# Fitting an antibody Fv to a PRD domain-containing protein

The target, a PRD domain-containing protein from Bacilli: MDYAKLVGGVADIVKYELKIDFDIEGVHYQRFITHLKFFIQRYFDGKMINENDDGLFEQIAILYPKALAVAYKAKEYIEILYETKINKEEITYLTVHINRLMSNNNIHDKEINDNKK

The starting Fv: VH: EVQLQESGPSLVKPSQTLSLTCSVTGDDVTSNNWSWIRKFPGNKLEYMGYINTFGLAKYHPSLKSRISITRDTSKNQHYLQLSSVTTEDTATYYCANLDYGYWGEGTLVTVSA VL: DIVLTQSPATLSVTPGDSVSLSCRASQSVDNYLHWYQQKSHESPRLLIKYSSELASGIPSRFSGSGSGTDFTLSINSVETEDFGMYFCQQDLRYPTTFGGGTKLEIK

Structure prediction before any mutation:
Amino acid sequence: MDYAKLVGGVADIVKYELKIDFDIEGVHYQRFITHLKFFIQRYFDGKMINENDDGLFEQIAILYPKALAVAYKAKEYIEILYETKINKEEITYLTVHINRLMSNNNIHDKEINDNKK
Amino acid sequence: EVQLQESGPSLVKPSQTLSLTCSVTGDDVTSNNWSWIRKFPGNKLEYMGYINTFGLAKYHPSLKSRISITRDTSKNQHYLQLSSVTTEDTATYYCANLDYGYWGEGTLVTVSA
Amino acid sequence: DIVLTQSPATLSVTPGDSVSLSCRASQSVDNYLHWYQQKSHESPRLLIKYSSELASGIPSRFSGSGSGTDFTLSINSVETEDFGMYFCQQDLRYPTTFGGGTKLEIK
């Protein structure tokens, strides 16, 4: 198992989709990478988050559609390489952390929040 | 609305390569995952594989040595190639987007000498 | 591969009857179990996603239940348009797999 490569690959997808250069010295980048590593470890251990949080995914999809789209690209990257489908709860987890990274890089203006109905 | 249409020969000889085209309308072929599924006589469905939005394909392990799924973005099409066919490959072949439940009409391919 | 076993293979009913179709997985698929209908000479039609979620445009007489390994599709008051094949599908583990189907036919 070489999840350092997988962590790096997912981080590259996030960077590419959001067009950001990470501040690798920043606490926010390091926090994102830490959460990504925990997610990938759970995935390989067969211990994905499986507690449904009463519509949290649906709320996150409404609130953070760009972060969700980036999380889906990461999902595609992982699933082409491995057999287990990444569940809705883990996509929610990843979306939350991508959104935090976006906010810490000032990607939370009209383009992020332009989900008007 | 998204529509999927399979096309290709209905008769293929043993040992040849089966080649099918899926034409996509109402969506961009690069915007979704596109799968191939076949239904054997007797109503048994078999998932064959898919191509993702990156253009990367993943195949059912039992078919991995003889299957290829590709796309042509300029024609908005994706393709199935299955080499070294036998009569056991006789089936109705569907292209589909399984995330949204969109299926083509299906095309019967008979493998016979 | 995860094997899905559907029962019964054939179910003969009169319009107006209520029926239940079973799908059992060889290992847990959590709620990643979907149901399709396929009528003669038609492509499959998604009915239920994630065990119990009614797909868009599907009549409320269809419902689904279950989690883990045992799943049920229910049709309350079968209509003449409901006759055909019903398949379950799991997509928790690659490759996605389908059940052998249940044929719903008129008695």

The site combines helical residues, including Lys73, Glu76, Ile80 and Lys88, with the loop from Tyr82 to Asn87. Binder residues are marked VH or VL and numbered sequentially along each chain; unmarked residues are the target's. Every structure and outcome here comes from a model's prediction, not from an experiment.

## Lysine in place of VH Thr53

Q: How does a positive charge fare in CDR-H2?

A: The predicted effect is strongly negative. Threonine hydrogen-bonds to Lys73 and Glu76; with lysine, the model cannot place the Fv confidently. The long side chain may fit poorly and repel Lys73.

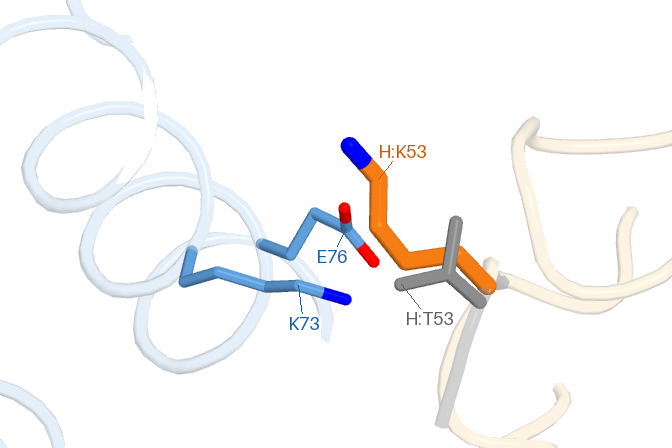
Lysine in place of VH Thr53, overlaid on the earlier pose by Lys73 and Glu76, with the old side chain gray, the new orange and the target blue. Each close-up shows one of several predicted models, with close polar atoms joined by dashes; some don't hold up in repeat predictions, and the text doesn't count them.

## Tyrosine in place of VH Thr53

Q: What about a hydroxyl on a ring?

A: This is predicted to be very harmful. No reliable pose emerges, suggesting that the hydroxyl must sit close to the backbone to reach threonine's partners.

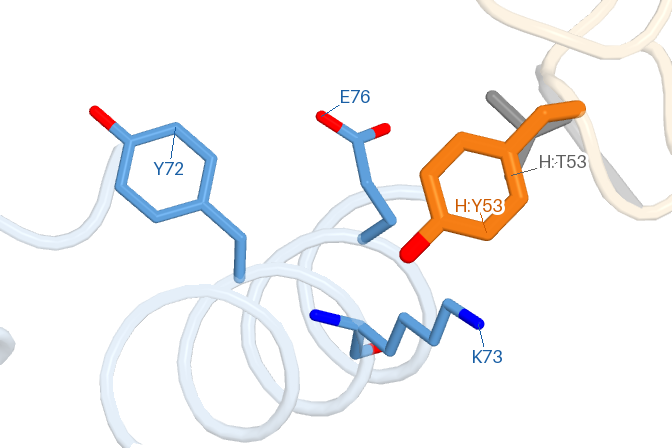
Tyrosine in place of VH Thr53, with Tyr72, Lys73 and Glu76.

## Aspartate in place of VH Asn52, tyrosine in place of VL Arg93, serine in place of VL Tyr94

Q: What follows from changing CDR-H2 and CDR-L3 together?

A: The design is far less likely to bind, by the model. Originally VH Asn52 grazes Glu76 and Ile80, VL Arg93 hydrogen-bonds to Thr84, and VL Tyr94 lies against Glu83. The pose becomes uncertain; aspartate may repel Glu76, but no substitution is isolated.

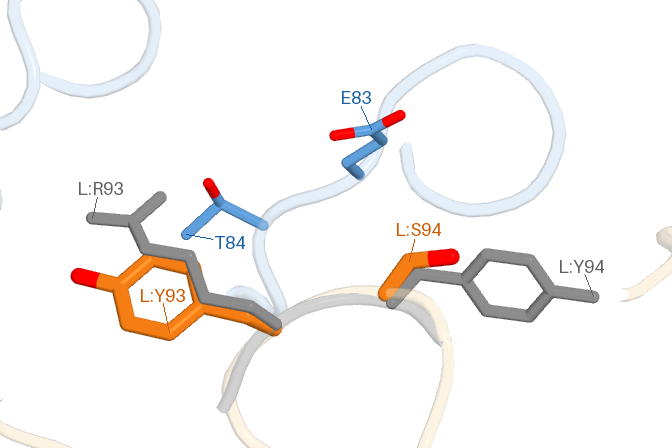
The VL 93 and 94 substitutions, overlaid on the earlier pose by Glu83 and Thr84.

## Arginine in place of VH Asn52

Q: Does a basic residue suit this position?

A: The modelled interface deteriorates sharply, leaving no dependable pose. Although arginine could complement Glu76, this spot may need something small and neutral.

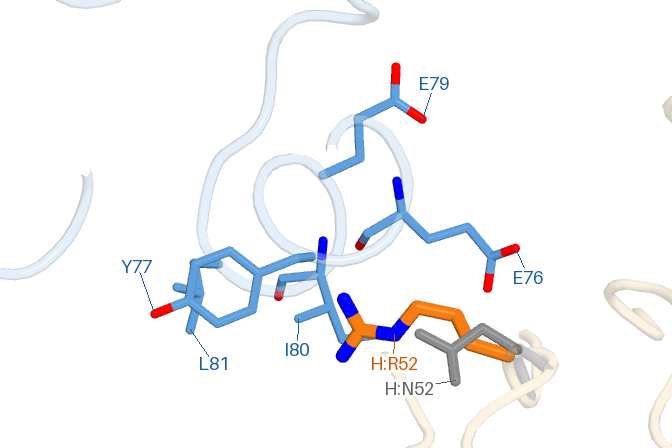
Arginine in place of VH Asn52, overlaid on the earlier pose by Glu76, Glu79 and Ile80.

## Alanine in place of VH Tyr50

Q: What does removing this CDR-H2 ring do?

A: The predicted effect is negative. Tyrosine rests against Ile80, while alanine makes no lasting contact. The missing bulk may also leave neighboring residues less supported.

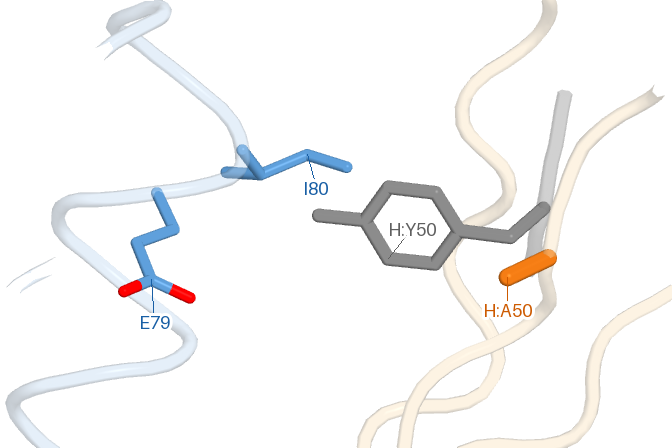
Alanine in place of VH Tyr50, with Glu79 and Ile80.

## Alanine in place of VH Asn33

Q: And trimming a side chain in CDR-H1?

A: This is predicted to be helpful, and becomes the best design so far. Both residues only brush Glu76, but VH Asn52 now packs against it, perhaps because it has more room.

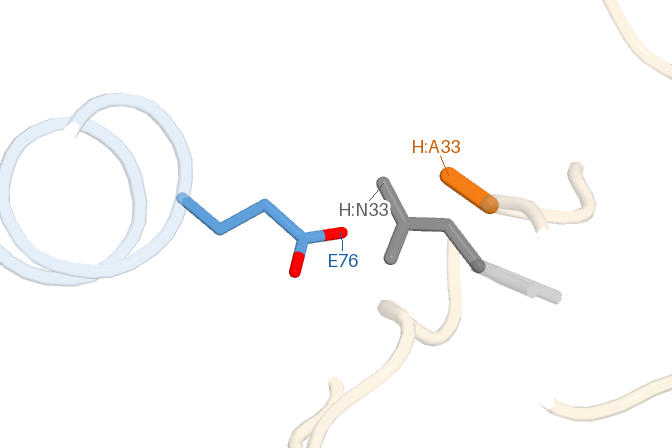
Alanine in place of VH Asn33, with Glu76.

## Tyrosine in place of VL Arg93

Q: How does this CDR-L3 substitution fare alone?

A: The predicted effect is neutral, so it is not kept. Packing on Thr84 replaces a hydrogen bond, and VH Lys58 gains a salt bridge to Glu83, apparently an even trade.

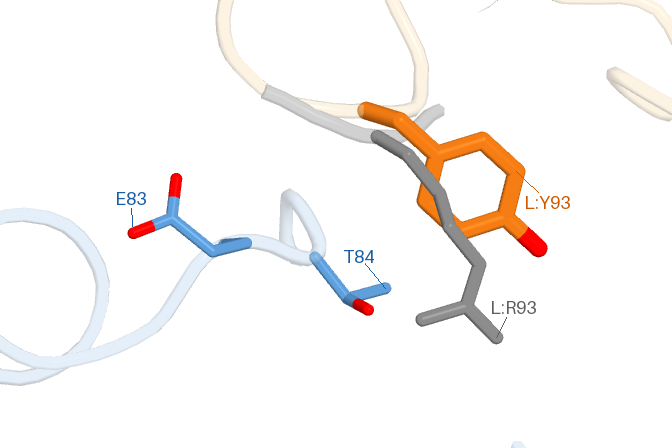
Tyrosine in place of VL Arg93, with Glu83 and Thr84.

## Methionine in place of VH Leu56

Q: Does a more flexible side chain matter here?

A: It is predicted to be harmless, without gain, and leucine stays. Both nonpolar side chains pack against Ile80.

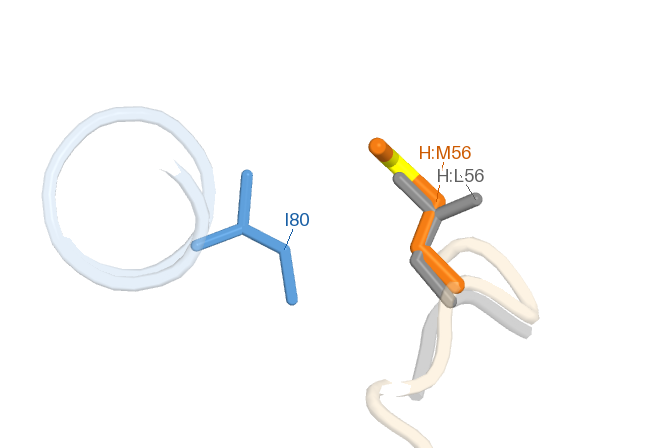
Methionine in place of VH Leu56, with Ile80.

## Leucine in place of VH Phe54, methionine in place of VL Tyr32, tyrosine in place of VL Arg93

Q: What happens when two rings go and one arrives?

A: The modelled interface improves, and all three enter the best design so far. VH Leu54 keeps Lys73 but loses Glu76. VL Met32 still touches Asn87, giving up a hydrogen bond to the Lys88 backbone. VL Tyr93 and VL Leu92 pack on Thr84, and the salt bridge from VH Lys58 to Glu83 returns, though VL Glu53 approaches the like-charged Asp53. These mixed changes do not reveal which substitution matters.

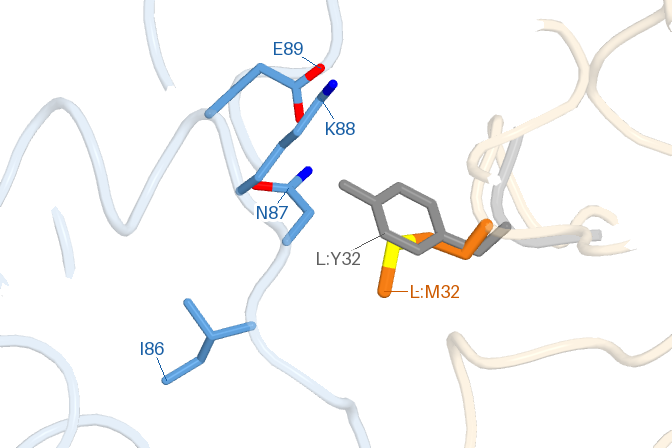
Methionine in place of VL Tyr32, with Asn87 and Lys88.

## Histidine in place of VH Thr53, arginine in place of VH Lys58, aspartate in place of VL Tyr94

Q: How does this polar trio compare?

A: Binding is much less likely, by the model, which finds no convincing pose. VH Thr53's hydrogen bonds are at stake, as are VH Lys58's bonds to Glu83 and the Glu79 and Tyr82 backbones. Aspartate may also repel Glu83. The causes cannot be separated.

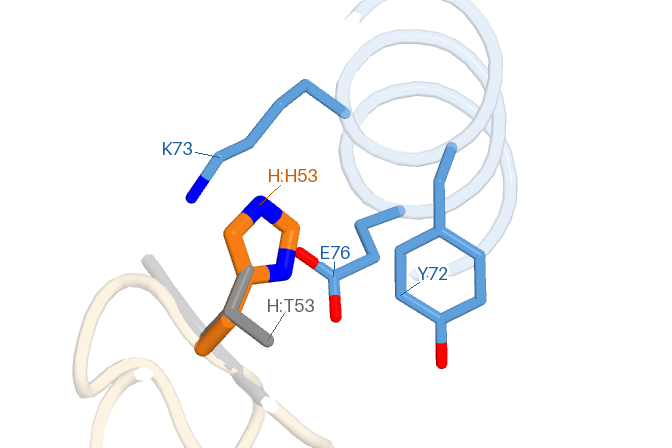
Histidine in place of VH Thr53, overlaid on the earlier pose by Tyr72, Lys73 and Glu76.

## Serine in place of VH Tyr50, glutamate in place of VL Asp91, arginine in place of VL Leu92

Q: What comes of shortening one side chain and lengthening two?

A: The combination is predicted to be harmful. VH Ser50 loses Ile80. VL Glu91 touches Lys85 without the salt bridge, perhaps being too long. VL Arg92 keeps its backbone bond to Lys85, but packing on Thr84 disappears. Any of these could contribute.

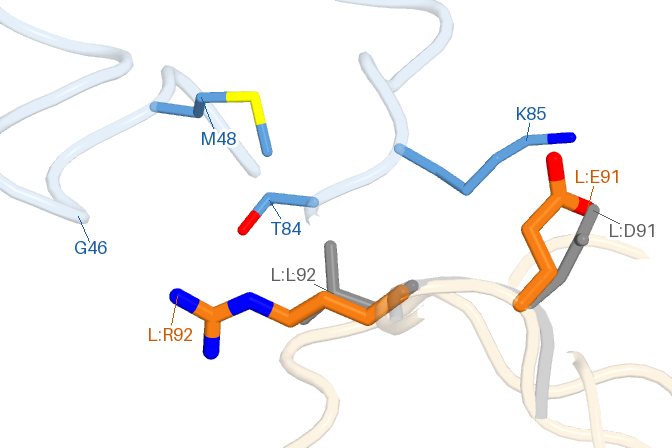
The VL 91 and 92 substitutions, with Thr84 and Lys85.

## Serine in place of VH Ala33, isoleucine in place of VH Thr53, phenylalanine in place of VH Leu54

Q: What is the effect of three VH changes?

A: The modelled interface deteriorates. VH Ser33 gains a hydrogen bond to Glu76 and VH Phe54 packs on it, but VH Asn52 loses that contact. VH Ile53 packs on Lys73 and Glu76 without threonine's hydrogen bonds, plausibly the main cost.

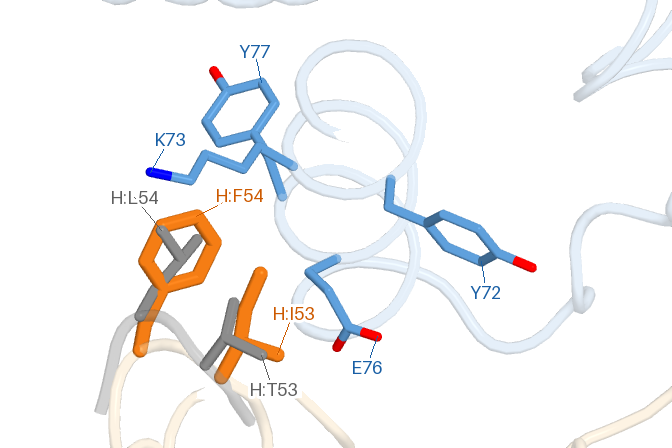
The VH 53 and 54 substitutions, with Lys73, Glu76 and Tyr77.

## Tryptophan in place of VH Leu56, phenylalanine in place of VL Tyr50, leucine in place of VL Asp91

Q: How does a more hydrophobic surface do?

A: The predicted effect is severely negative, with no trustworthy pose. Leucine cannot form a salt bridge with Lys85, and tryptophan may crowd Ile80. VL Tyr50, which packs on Lys88, loses only a hydroxyl, though no substitution can be singled out.

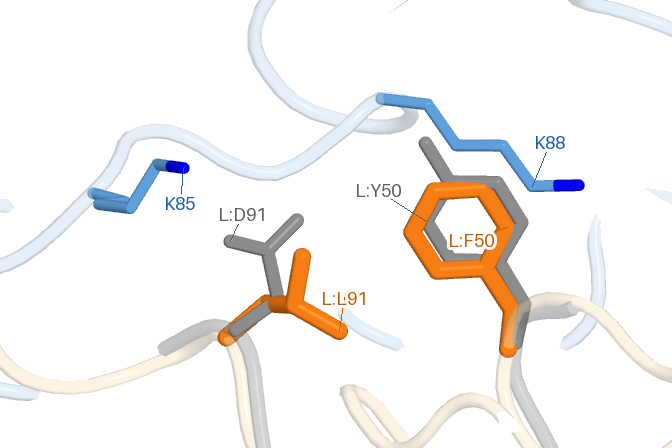
The VL 50 and 91 substitutions, overlaid on the earlier pose by Lys85 and Lys88.

## Phenylalanine in place of VL Tyr94

Q: Does this CDR-L3 hydroxyl matter?

A: Removing it is predicted to be harmless, but the change is not adopted. The packing and backbone hydrogen bond with Glu83 both persist.

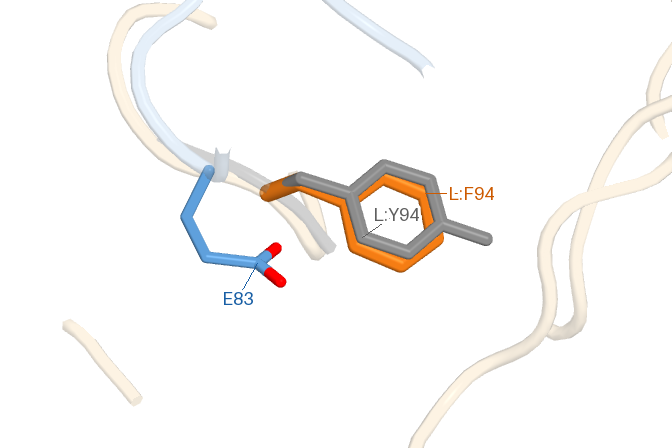
Phenylalanine in place of VL Tyr94, with Glu83.

## Leucine in place of VH Tyr50, serine in place of VH Ala57, phenylalanine in place of VL Tyr94

Q: What if two CDR-H2 changes accompany that phenylalanine?

A: The design is more likely to bind, by the model, and becomes the best design so far. VH Leu50 has no stable target contact, VH Ser57 skims Ile80 as alanine did, and VL Phe94 holds Glu83. VH Leu54 gains Glu76 and Tyr77, suggesting that CDR-H2 settles differently. Direct contact from VH 50 thus seems dispensable; leucine may supply support that alanine and serine lack.

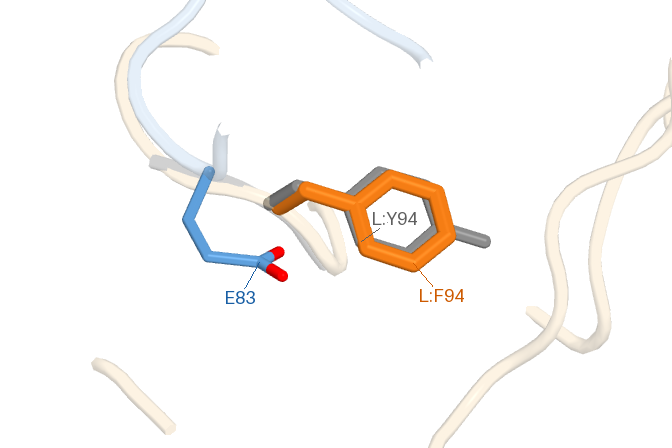
Phenylalanine in place of VL Tyr94 in the combined design, with Glu83.

## Isoleucine in place of VL Tyr50

Q: Does CDR-L2 need a ring here?

A: The predicted effect is negligible, and tyrosine stays. Either side chain packs against Lys88.

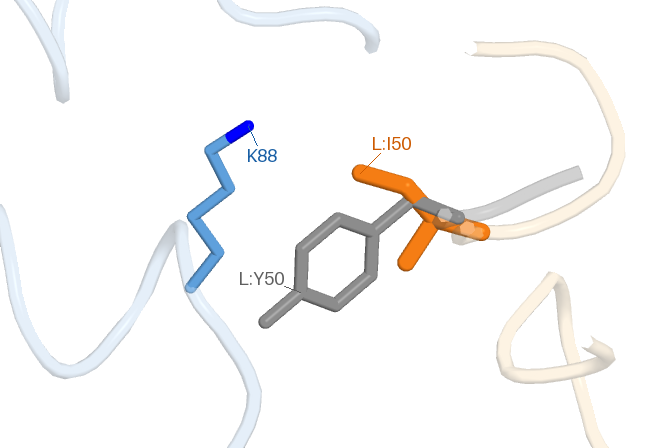
Isoleucine in place of VL Tyr50, with Lys88.

## What the target wants

The best design overall carries VH Ala33, Leu50, Leu54 and Ser57 with VL Met32, Tyr93 and Phe94. Its modelled interface is confident and far better than the starting one.

Its sequence: VH: EVQLQESGPSLVKPSQTLSLTCSVTGDDVTSNAWSWIRKFPGNKLEYMGLINTLGLSKYHPSLKSRISITRDTSKNQHYLQLSSVTTEDTATYYCANLDYGYWGEGTLVTVSA VL: DIVLTQSPATLSVTPGDSVSLSCRASQSVDNMLHWYQQKSHESPRLLIKYSSELASGIPSRFSGSGSGTDFTLSINSVETEDFGMYFCQQDLYFPTTFGGGTKLEIK

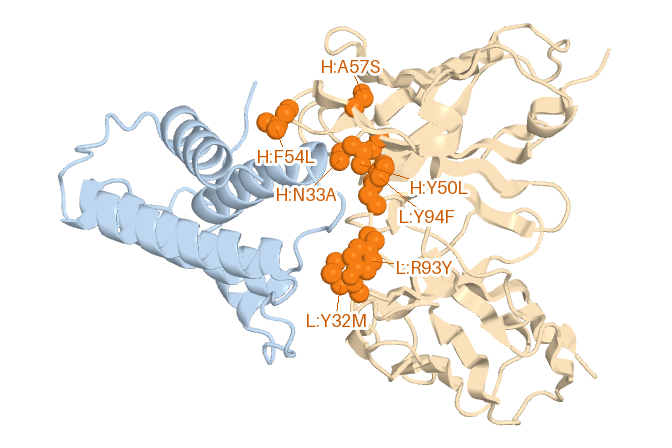
The final complex, with the target pale blue, the binder pale orange and changed side chains as orange spheres.

Along the helix, the predictions favor threonine at VH 53, bonded to Lys73 and Glu76, with a small neutral VH Asn52 and VH Ala33 nearby. Leucine suits VH 54, and leucine or methionine at VH 56 covers Ile80.

Along the loop, they favor VH Lys58 pairing with Glu83 and VL Asp91 with Lys85. VL 92 and 94 supply backbone hydrogen bonds, with either tyrosine or phenylalanine at VL 94. Tyrosine or isoleucine at VL 50 packs on Lys88.

The predictions argue against larger side chains at VH 53, charge at VH 52 and very small residues at VH 50. Designs altering VL Asp91 or VH Lys58 also fare worse, though always alongside other substitutions.